User: A tyrosine sits in a loop of this bacterial ASCH domain-containing protein, at a site rich in arginines. How does this 94-residue minibinder meet it?

Target: MRDVYPKRKGDGSLFIPLRTEFFDQFRAGTKREEFRPYGPRWNERTCKPGRKVTLSRGYSRDRLKGKVAGFRVDENPIALPGWLECYGEGGKAACIEIEL

Starting binder: MEVRVKITISESKDYIEAYIFIELNGKYFRYKLEAEIEEDDDGEEYDFNVSGEGISWEESKEPTKEEEKILFKIAEKVADAMSEILEKRAKELQ

Predicted complex (target, then binder):
């Protein structure tokens, strides 16, 4: 029986902390997709369409609520906006479409 | 630039939390990150999410843009490590 955990923190939403620049772009409506390293934290299971999303300015309390609208993997993400600066070469990108 | 980082991790079977203390350029930043394992409806899959927030009362001055990048990178590396730990734990719970 796994019902011994009734007081979990959070609302089950996917927490996505963002640098201020990218957070402001989501708030302004000019950014609709977030790119993260594909792996244990960011994948098809954690980023299922329909899951609630909490976007956060860094780890502050300034937050936006939304949902995952879509998910895809980019096998060669170097051309994605901001990818090279943030993560460099290599790896795959979890591409998370977010609807606020 | 001088960076000092202390990380305190507390974990149980399906839950992990980390307190991160960062001293950067004479400024102090504290974060509490936490993650837990969740099962889907049929108990066959697991899900987890790393969330957190700064828990300092804003005792330090605001970080510069360059400092923010460093703080964010540190917190994200801790979050990634927590996810790896929980992935291993989830496999043990199968």
């Amino acid at each position: 029986m796994r019902d011994v955990y009734p007081k979990r923190k959070g609302d089950g939403s996917l927490f996505i902390p963002l640098r201020t620049e990218f957070f402001d772009q989501f708030r302004a409506g000019t950014k609709r997709e977030e790119f993260r390293p594909y792996g244990p934290r960011w994948n098809e299971r954690t980023c299922k369409p329909g899951r609630k999303v909490t976007l956060s300015r860094g780890y502050s309390r300034d937050r936006l609520k939304g949902k995952v609208a879509g998910f895809r993997v980019d096998e060669n993400p170097i051309a994605l906006p901001g990818w090279l600066e943030c993560y460099g070469e290599g790896g795959k990108a979890a591409c998370i479409e977010i609807e606020l | 630039m001088e960076v000092r980082v202390k990380i305190t991790i507390s974990e149980s079977k399906d839950y992990i939390e980390a307190y991160i203390f960062i001293e950067l350029n004479g400024k102090y930043f504290r974060y509490k990150l936490e993650a837990e394992i969740e099962e889907d409806d049929d108990g066959e899959e697991y899900d987890f999410n790393v969330s957190g927030e700064g828990i300092s009362w804003e005792e330090s001055k605001e970080p510069t843009k360059e400092e923010e990048k460093i703080l964010f990178k540190i917190a994200e590396k801790v979050a990634d490590a927590m996810s790896e730990i929980l992935e291993k734990r989830a496999k043990e719970l199968q």

Model: The binder's Y31, L33 and A75 surround that tyrosine, the target's Y59. The binder's fourth strand runs past the target's F15, and its helix faces the target's P17, R36, P40 and R41. Every structure and outcome here is a computer prediction, with no laboratory measurement behind it.

User: Changes always refer to the binder, starting with E34Q, E38N and N49Q. E34 has no steady contact, E38 grazes the target's G12, and N49 rests on the target's L14 and hydrogen-bonds to the backbone of its S13 and F15. Is this variant predicted to bind more strongly?

Model: No, it appears comparable, so the starting design stays. Q49 lies against the target's S13 without those hydrogen bonds, Q34 brushes its K9, and N38 makes no steady contact. The asparagine's bonds seem dispensable here.

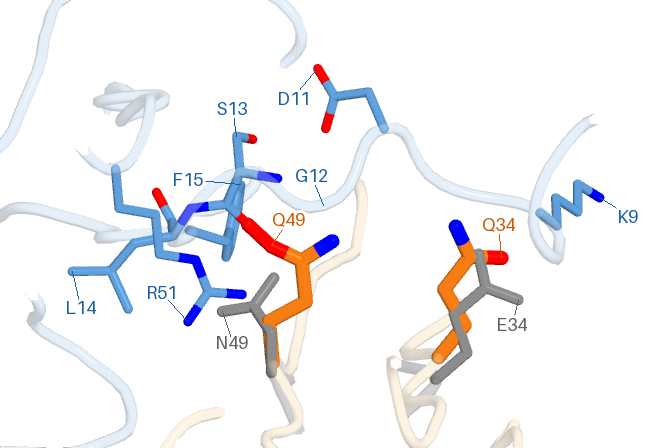
N49Q and E34Q near the target's K9, S13, L14 and F15, with old side chains gray, new ones orange and target residues blue. Each close-up shows one of several predicted models, with close polar atoms joined by dashes; only those that persist from model to model count as bonds in the text.

User: Take E44Y, N49G and S83D. E44 has no steady partner, N49 has the contacts just described, and S83 sits against the target's P40 and R41. Does predicted binding go down?

Model: Yes, sharply. D83 forms a salt bridge with the target's R41, but G49 only skims its K9, Y44 finds no partner, and the binder shifts, losing strand contacts with the target's F15 and R63. Glycine may loosen the strand, though no change is isolated.

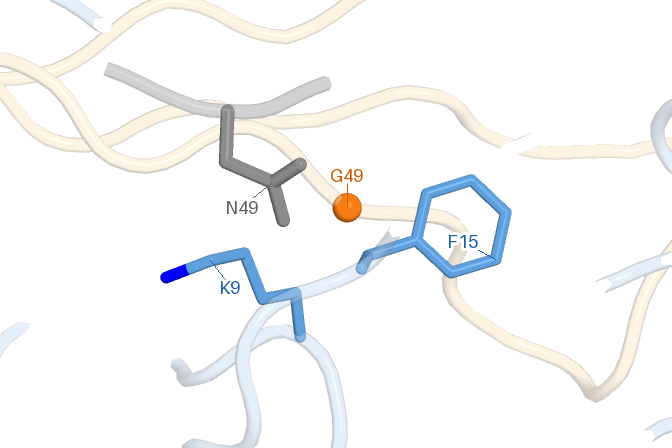
N49G near the target's K9 and F15, with the old binder laid onto the new pose.

User: K13 is in a loop, with no steady target contact. What does K13E do to the predicted strength of the complex?

Model: Nothing notable, and it is not kept. E13 also lacks a partner, which probably explains why reversing the charge matters so little.

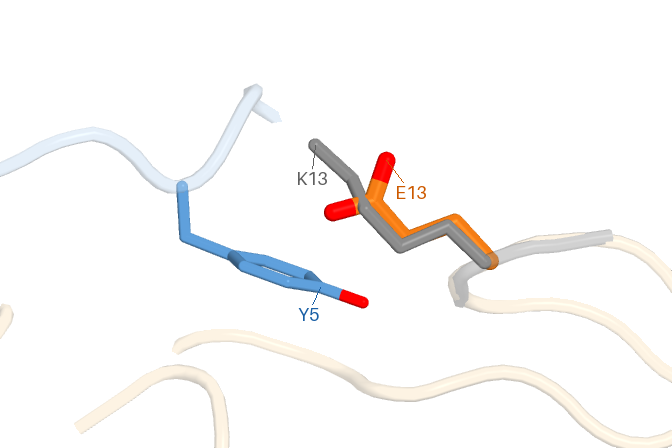
K13E near the target's Y5.

User: In the helix, F72 lies on the target's P17, L18 and R19, A75 touches its Y59, and L93 is free of the target. Is the F72Y, A75M, L93F variant predicted to bind more strongly?

Model: No, it looks similar. Y72 keeps that packing, reaches the target's Y59, and hydrogen-bonds to its R36 and P17 backbone. M75 still touches Y59, while F93 makes no contact. Either aromatic ring seems to suit position 72.

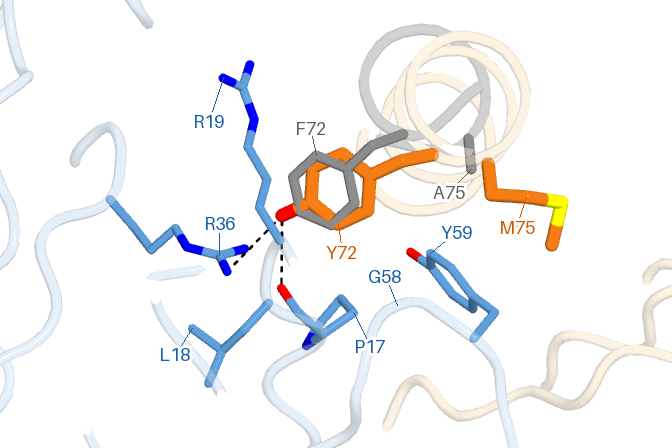
F72Y and A75M among the target's P17, L18, R19, R36 and Y59.

User: Next come E68Y, K69D and E76Q. E68 hydrogen-bonds to the target's T20, and K69 lies by its R19 and pairs with its E85. E76 forms salt bridges with the target's R36 and R41 and a hydrogen bond with its Y59. Does predicted binding fall?

Model: Yes, steeply, and the binder can no longer be placed reliably. Removing the charge between those arginines is a plausible cause, but the other changes could contribute.

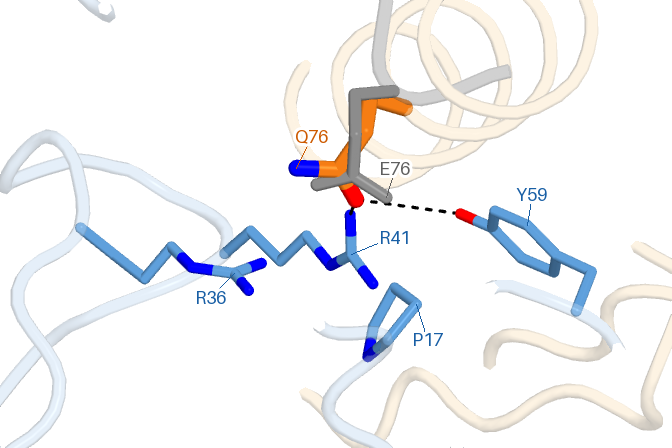
E76Q with the target's P17, R36, R41 and Y59.

User: Y31 and A75 touch the target's Y59, E36 pairs with its R8, and E39 has no steady contact. What do Y31Q, E36L, E39K and A75N do to the modelled complex?

Model: They weaken it. Q31 and N75 still touch Y59, but L36 loses R8 and K39 finds nothing. The lost salt bridge, or more polar surroundings for the tyrosine's ring, could be responsible.

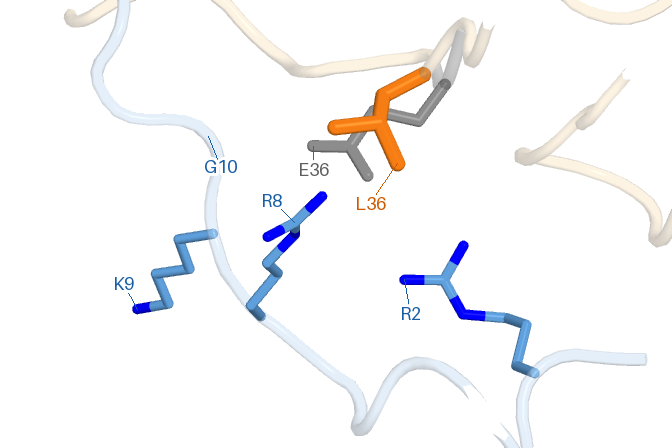
E36L near the target's R2, R8 and K9.

User: Consider E34S, F48K and E76R. E34 is unpaired, F48 rests on the target's P40, and E76 bridges its R36 and R41. Is stronger binding predicted?

Model: No, it appears weaker, and the binder moves. S34 stays unpaired and K48 hardly reaches P40. R76 hydrogen-bonds to the target's Y87 but brings positive charge close to its R36, so repulsion likely contributes.

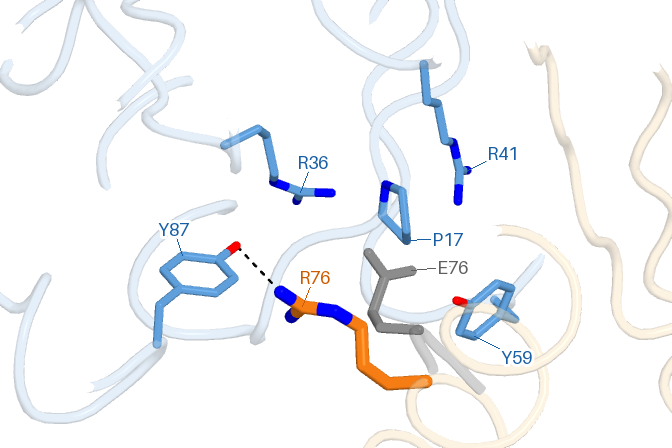
E76R with the target's R36, R41, Y59 and Y87.

User: K32 has no steady contact, E53 pairs with the target's R61, E68 bonds to its T20, and A75 touches its Y59. After K32T, E53T, E68P and A75V, does predicted binding drop?

Model: No, it stays level despite a shifted pose. T53 rests on the target's R61 and hydrogen-bonds to its R63, V75 keeps Y59, and T32 and P68 make no steady contact. Neither replaced glutamate seems essential. The starting design is still the best design so far.

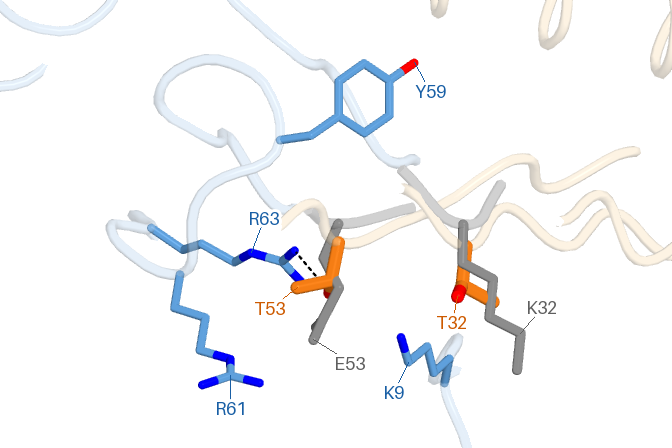
E53T and K32T near the target's K9, Y59, R61 and R63.

User: S83 fits against the target's P40 and R41. What does S83M alone do to predicted binding?

Model: It weakens it. M83 touches only R41, and the binder's F48 also loses P40. The longer side chain probably crowds a spot where the helix approaches closely.

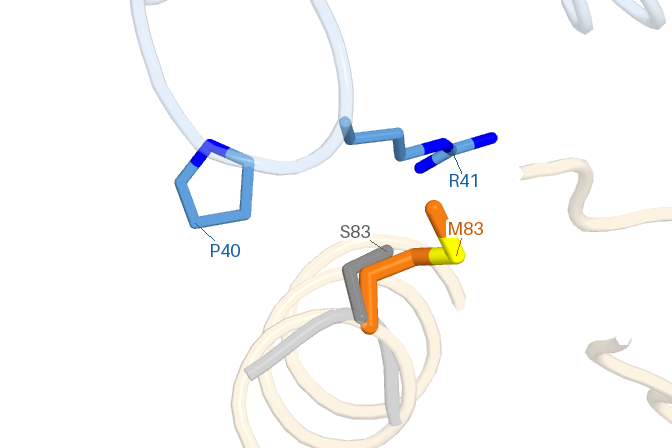
S83M beside the target's P40 and R41.

User: G54 ends the fourth strand, its backbone hydrogen-bonded to the backbone of the target's Y59. Is the G54R variant predicted to bind more strongly?

Model: Yes, it appears to, and it becomes the best design so far. R54 keeps that bond and adds no side-chain contact, while the binder's F48 gains the target's T46. The contacts do not really explain the gain; replacing a flexible glycine may steady the backbone.

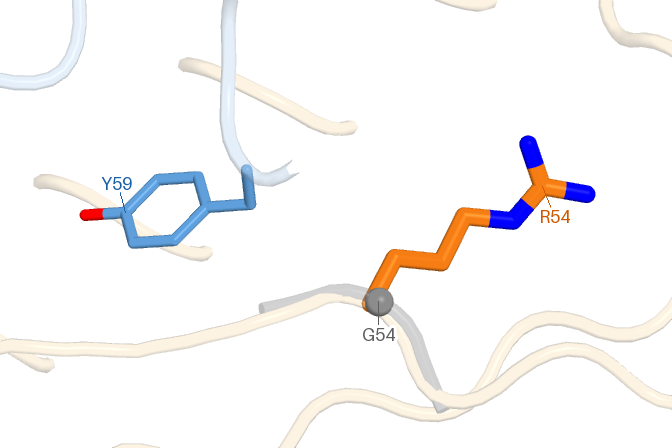
G54R beside the target's Y59.

User: Onto that go S12Y, K13E, S51E and S83A. S12 and K13 have no steady contacts, S51 touches the target's F15, and S83 its P40 and R41. Does predicted binding go down?

Model: No, it goes up instead, and all four changes carry forward. Y12 reaches the target's Y5, E51 and A83 preserve the earlier packing, and E13 remains unpaired. The new aromatic contact may help, as may extra negative charge facing a basic site, but the credit cannot be divided.

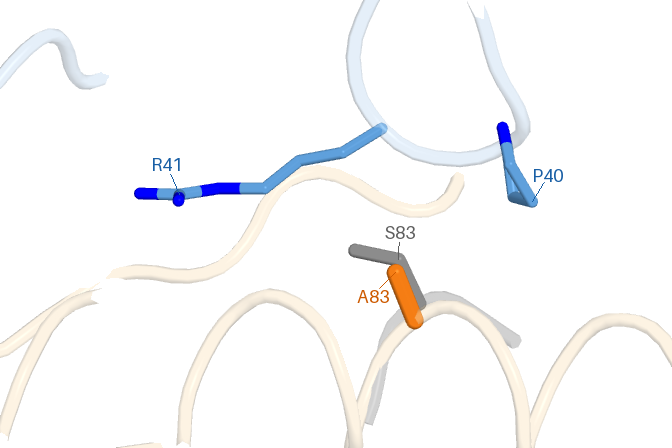
S83A beside the target's P40 and R41.

User: Now Y12 touches the target's Y5, the G52 backbone bonds to its R63, and A83 meets its P40 and R41. What do Y12G, G52L and A83Q do to predicted strength?

Model: They weaken it greatly. G12 loses Y5, L52 trades the R63 bond for packing on the target's F15 and Y59, and Q83 keeps only R41. The binder's L33 also leaves Y59. Bulk at 52 and 83 may wedge the surfaces apart, and the missing ring could add to the cost.

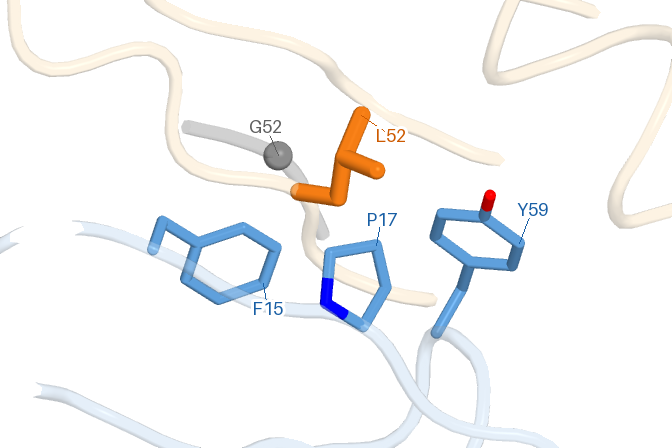
G52L near the target's F15, P17 and Y59.

User: I55 is a loop residue without steady target contact. Is the I55L variant predicted to bind more strongly?

Model: No, it appears comparable and is not kept. L55 makes no contact either, so a similar hydrophobic side chain probably alters little.

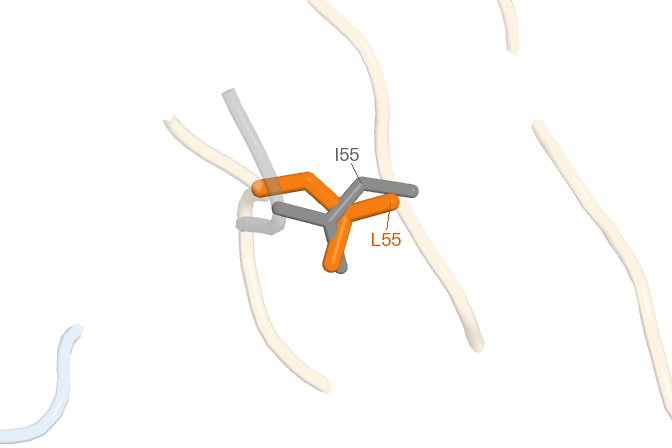
I55L, with no target residue close enough to draw.

User: E76 still pairs with the target's R36 and R41 and bonds to its Y59. After E76A alone, does predicted binding decline?

Model: Yes, by a large margin. A76 merely grazes R41, and the salt bridges and hydrogen bond are gone. This isolates the position: a carboxylate reaching between the arginines seems to anchor the helix, consistent with the earlier glutamine and arginine variants.

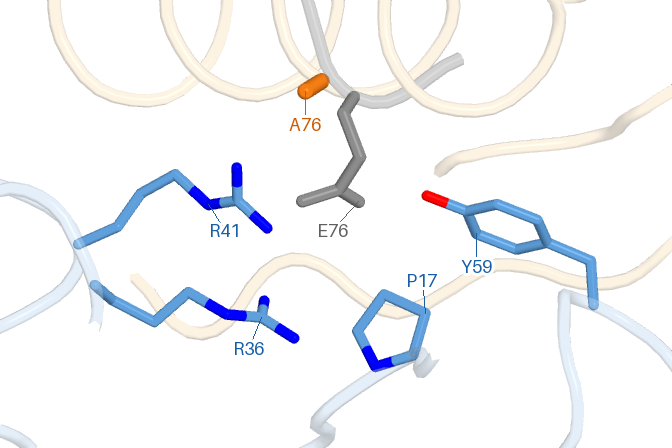
E76A with the target's R36, R41 and Y59.

User: T8 and L86 have no steady contacts, and E87 rests on the target's P40. What do T8E, L86M and E87D do to the modelled complex?

Model: They strengthen it, making this the best design so far. D87 keeps P40 and adds a salt bridge with the target's R45, while E8 and M86 make no steady contact. The binder's F48 moves from P40 to the target's T46, and A83 also leaves P40. The shorter acid may meet R45 better, though it is not tested alone.

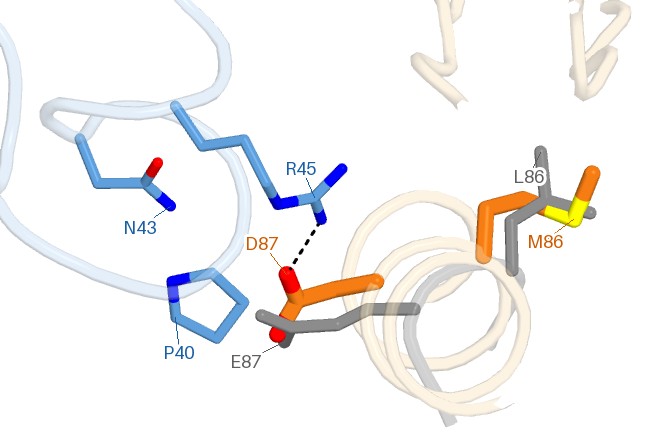
E87D and L86M near the target's P40, N43 and R45, with the old binder laid onto the new pose.

User: Y15, in the second strand, lies on the target's Y5 and P6. Is the Y15F variant predicted to bind more strongly?

Model: No, it appears about equal, so tyrosine stays. The new phenylalanine rests on the target's P6 and R8, suggesting that the hydroxyl is dispensable.

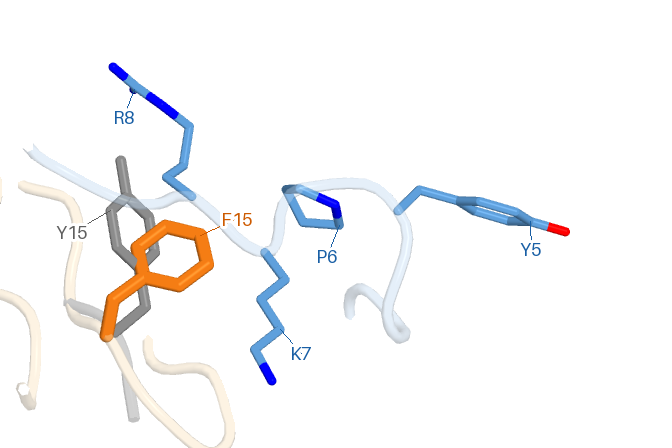
Y15F near the target's Y5, P6 and R8.

User: Which design comes out best, and what does this target want?

Model: The best carries T8E, S12Y, K13E, S51E, G54R, S83A, L86M and E87D. It has a confidently modelled interface and is predicted to bind far more strongly than the start.

Final binder: MEVRVKIEISEYEDYIEAYIFIELNGKYFRYKLEAEIEEDDDGEEYDFNVEGERISWEESKEPTKEEEKILFKIAEKVADAMAEIMDKRAKELQ

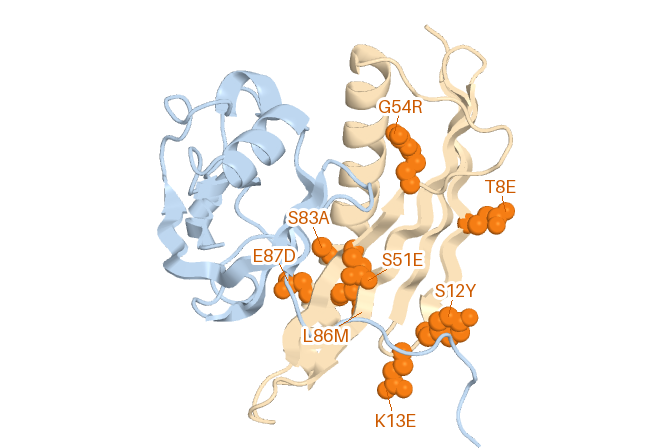
The final complex, target pale blue and binder pale orange, with side chains that differ from the start as orange spheres.

The predictions most clearly favor glutamate at binder position 76, between the target's R36 and R41. Other acids suit this basic surface: in the final model, the binder's D80, D87, E36 and E51 pair with the target's R41, R45, R8 and K9, respectively.

They also favor an aromatic ring at 72 over the target's P17, hydrophobic packing from 31, 33 and 75 around its Y59, and, more tentatively, rings at 12 and 15 near its Y5 and P6. Arginine outperforms glycine at 54, and position 83 does best with a small side chain such as alanine or serine.

Avoid removing the acid at 76 or adding bulk at 83. Glycine at 49 and leucine at 52 are also suspect, though each appears only alongside other changes.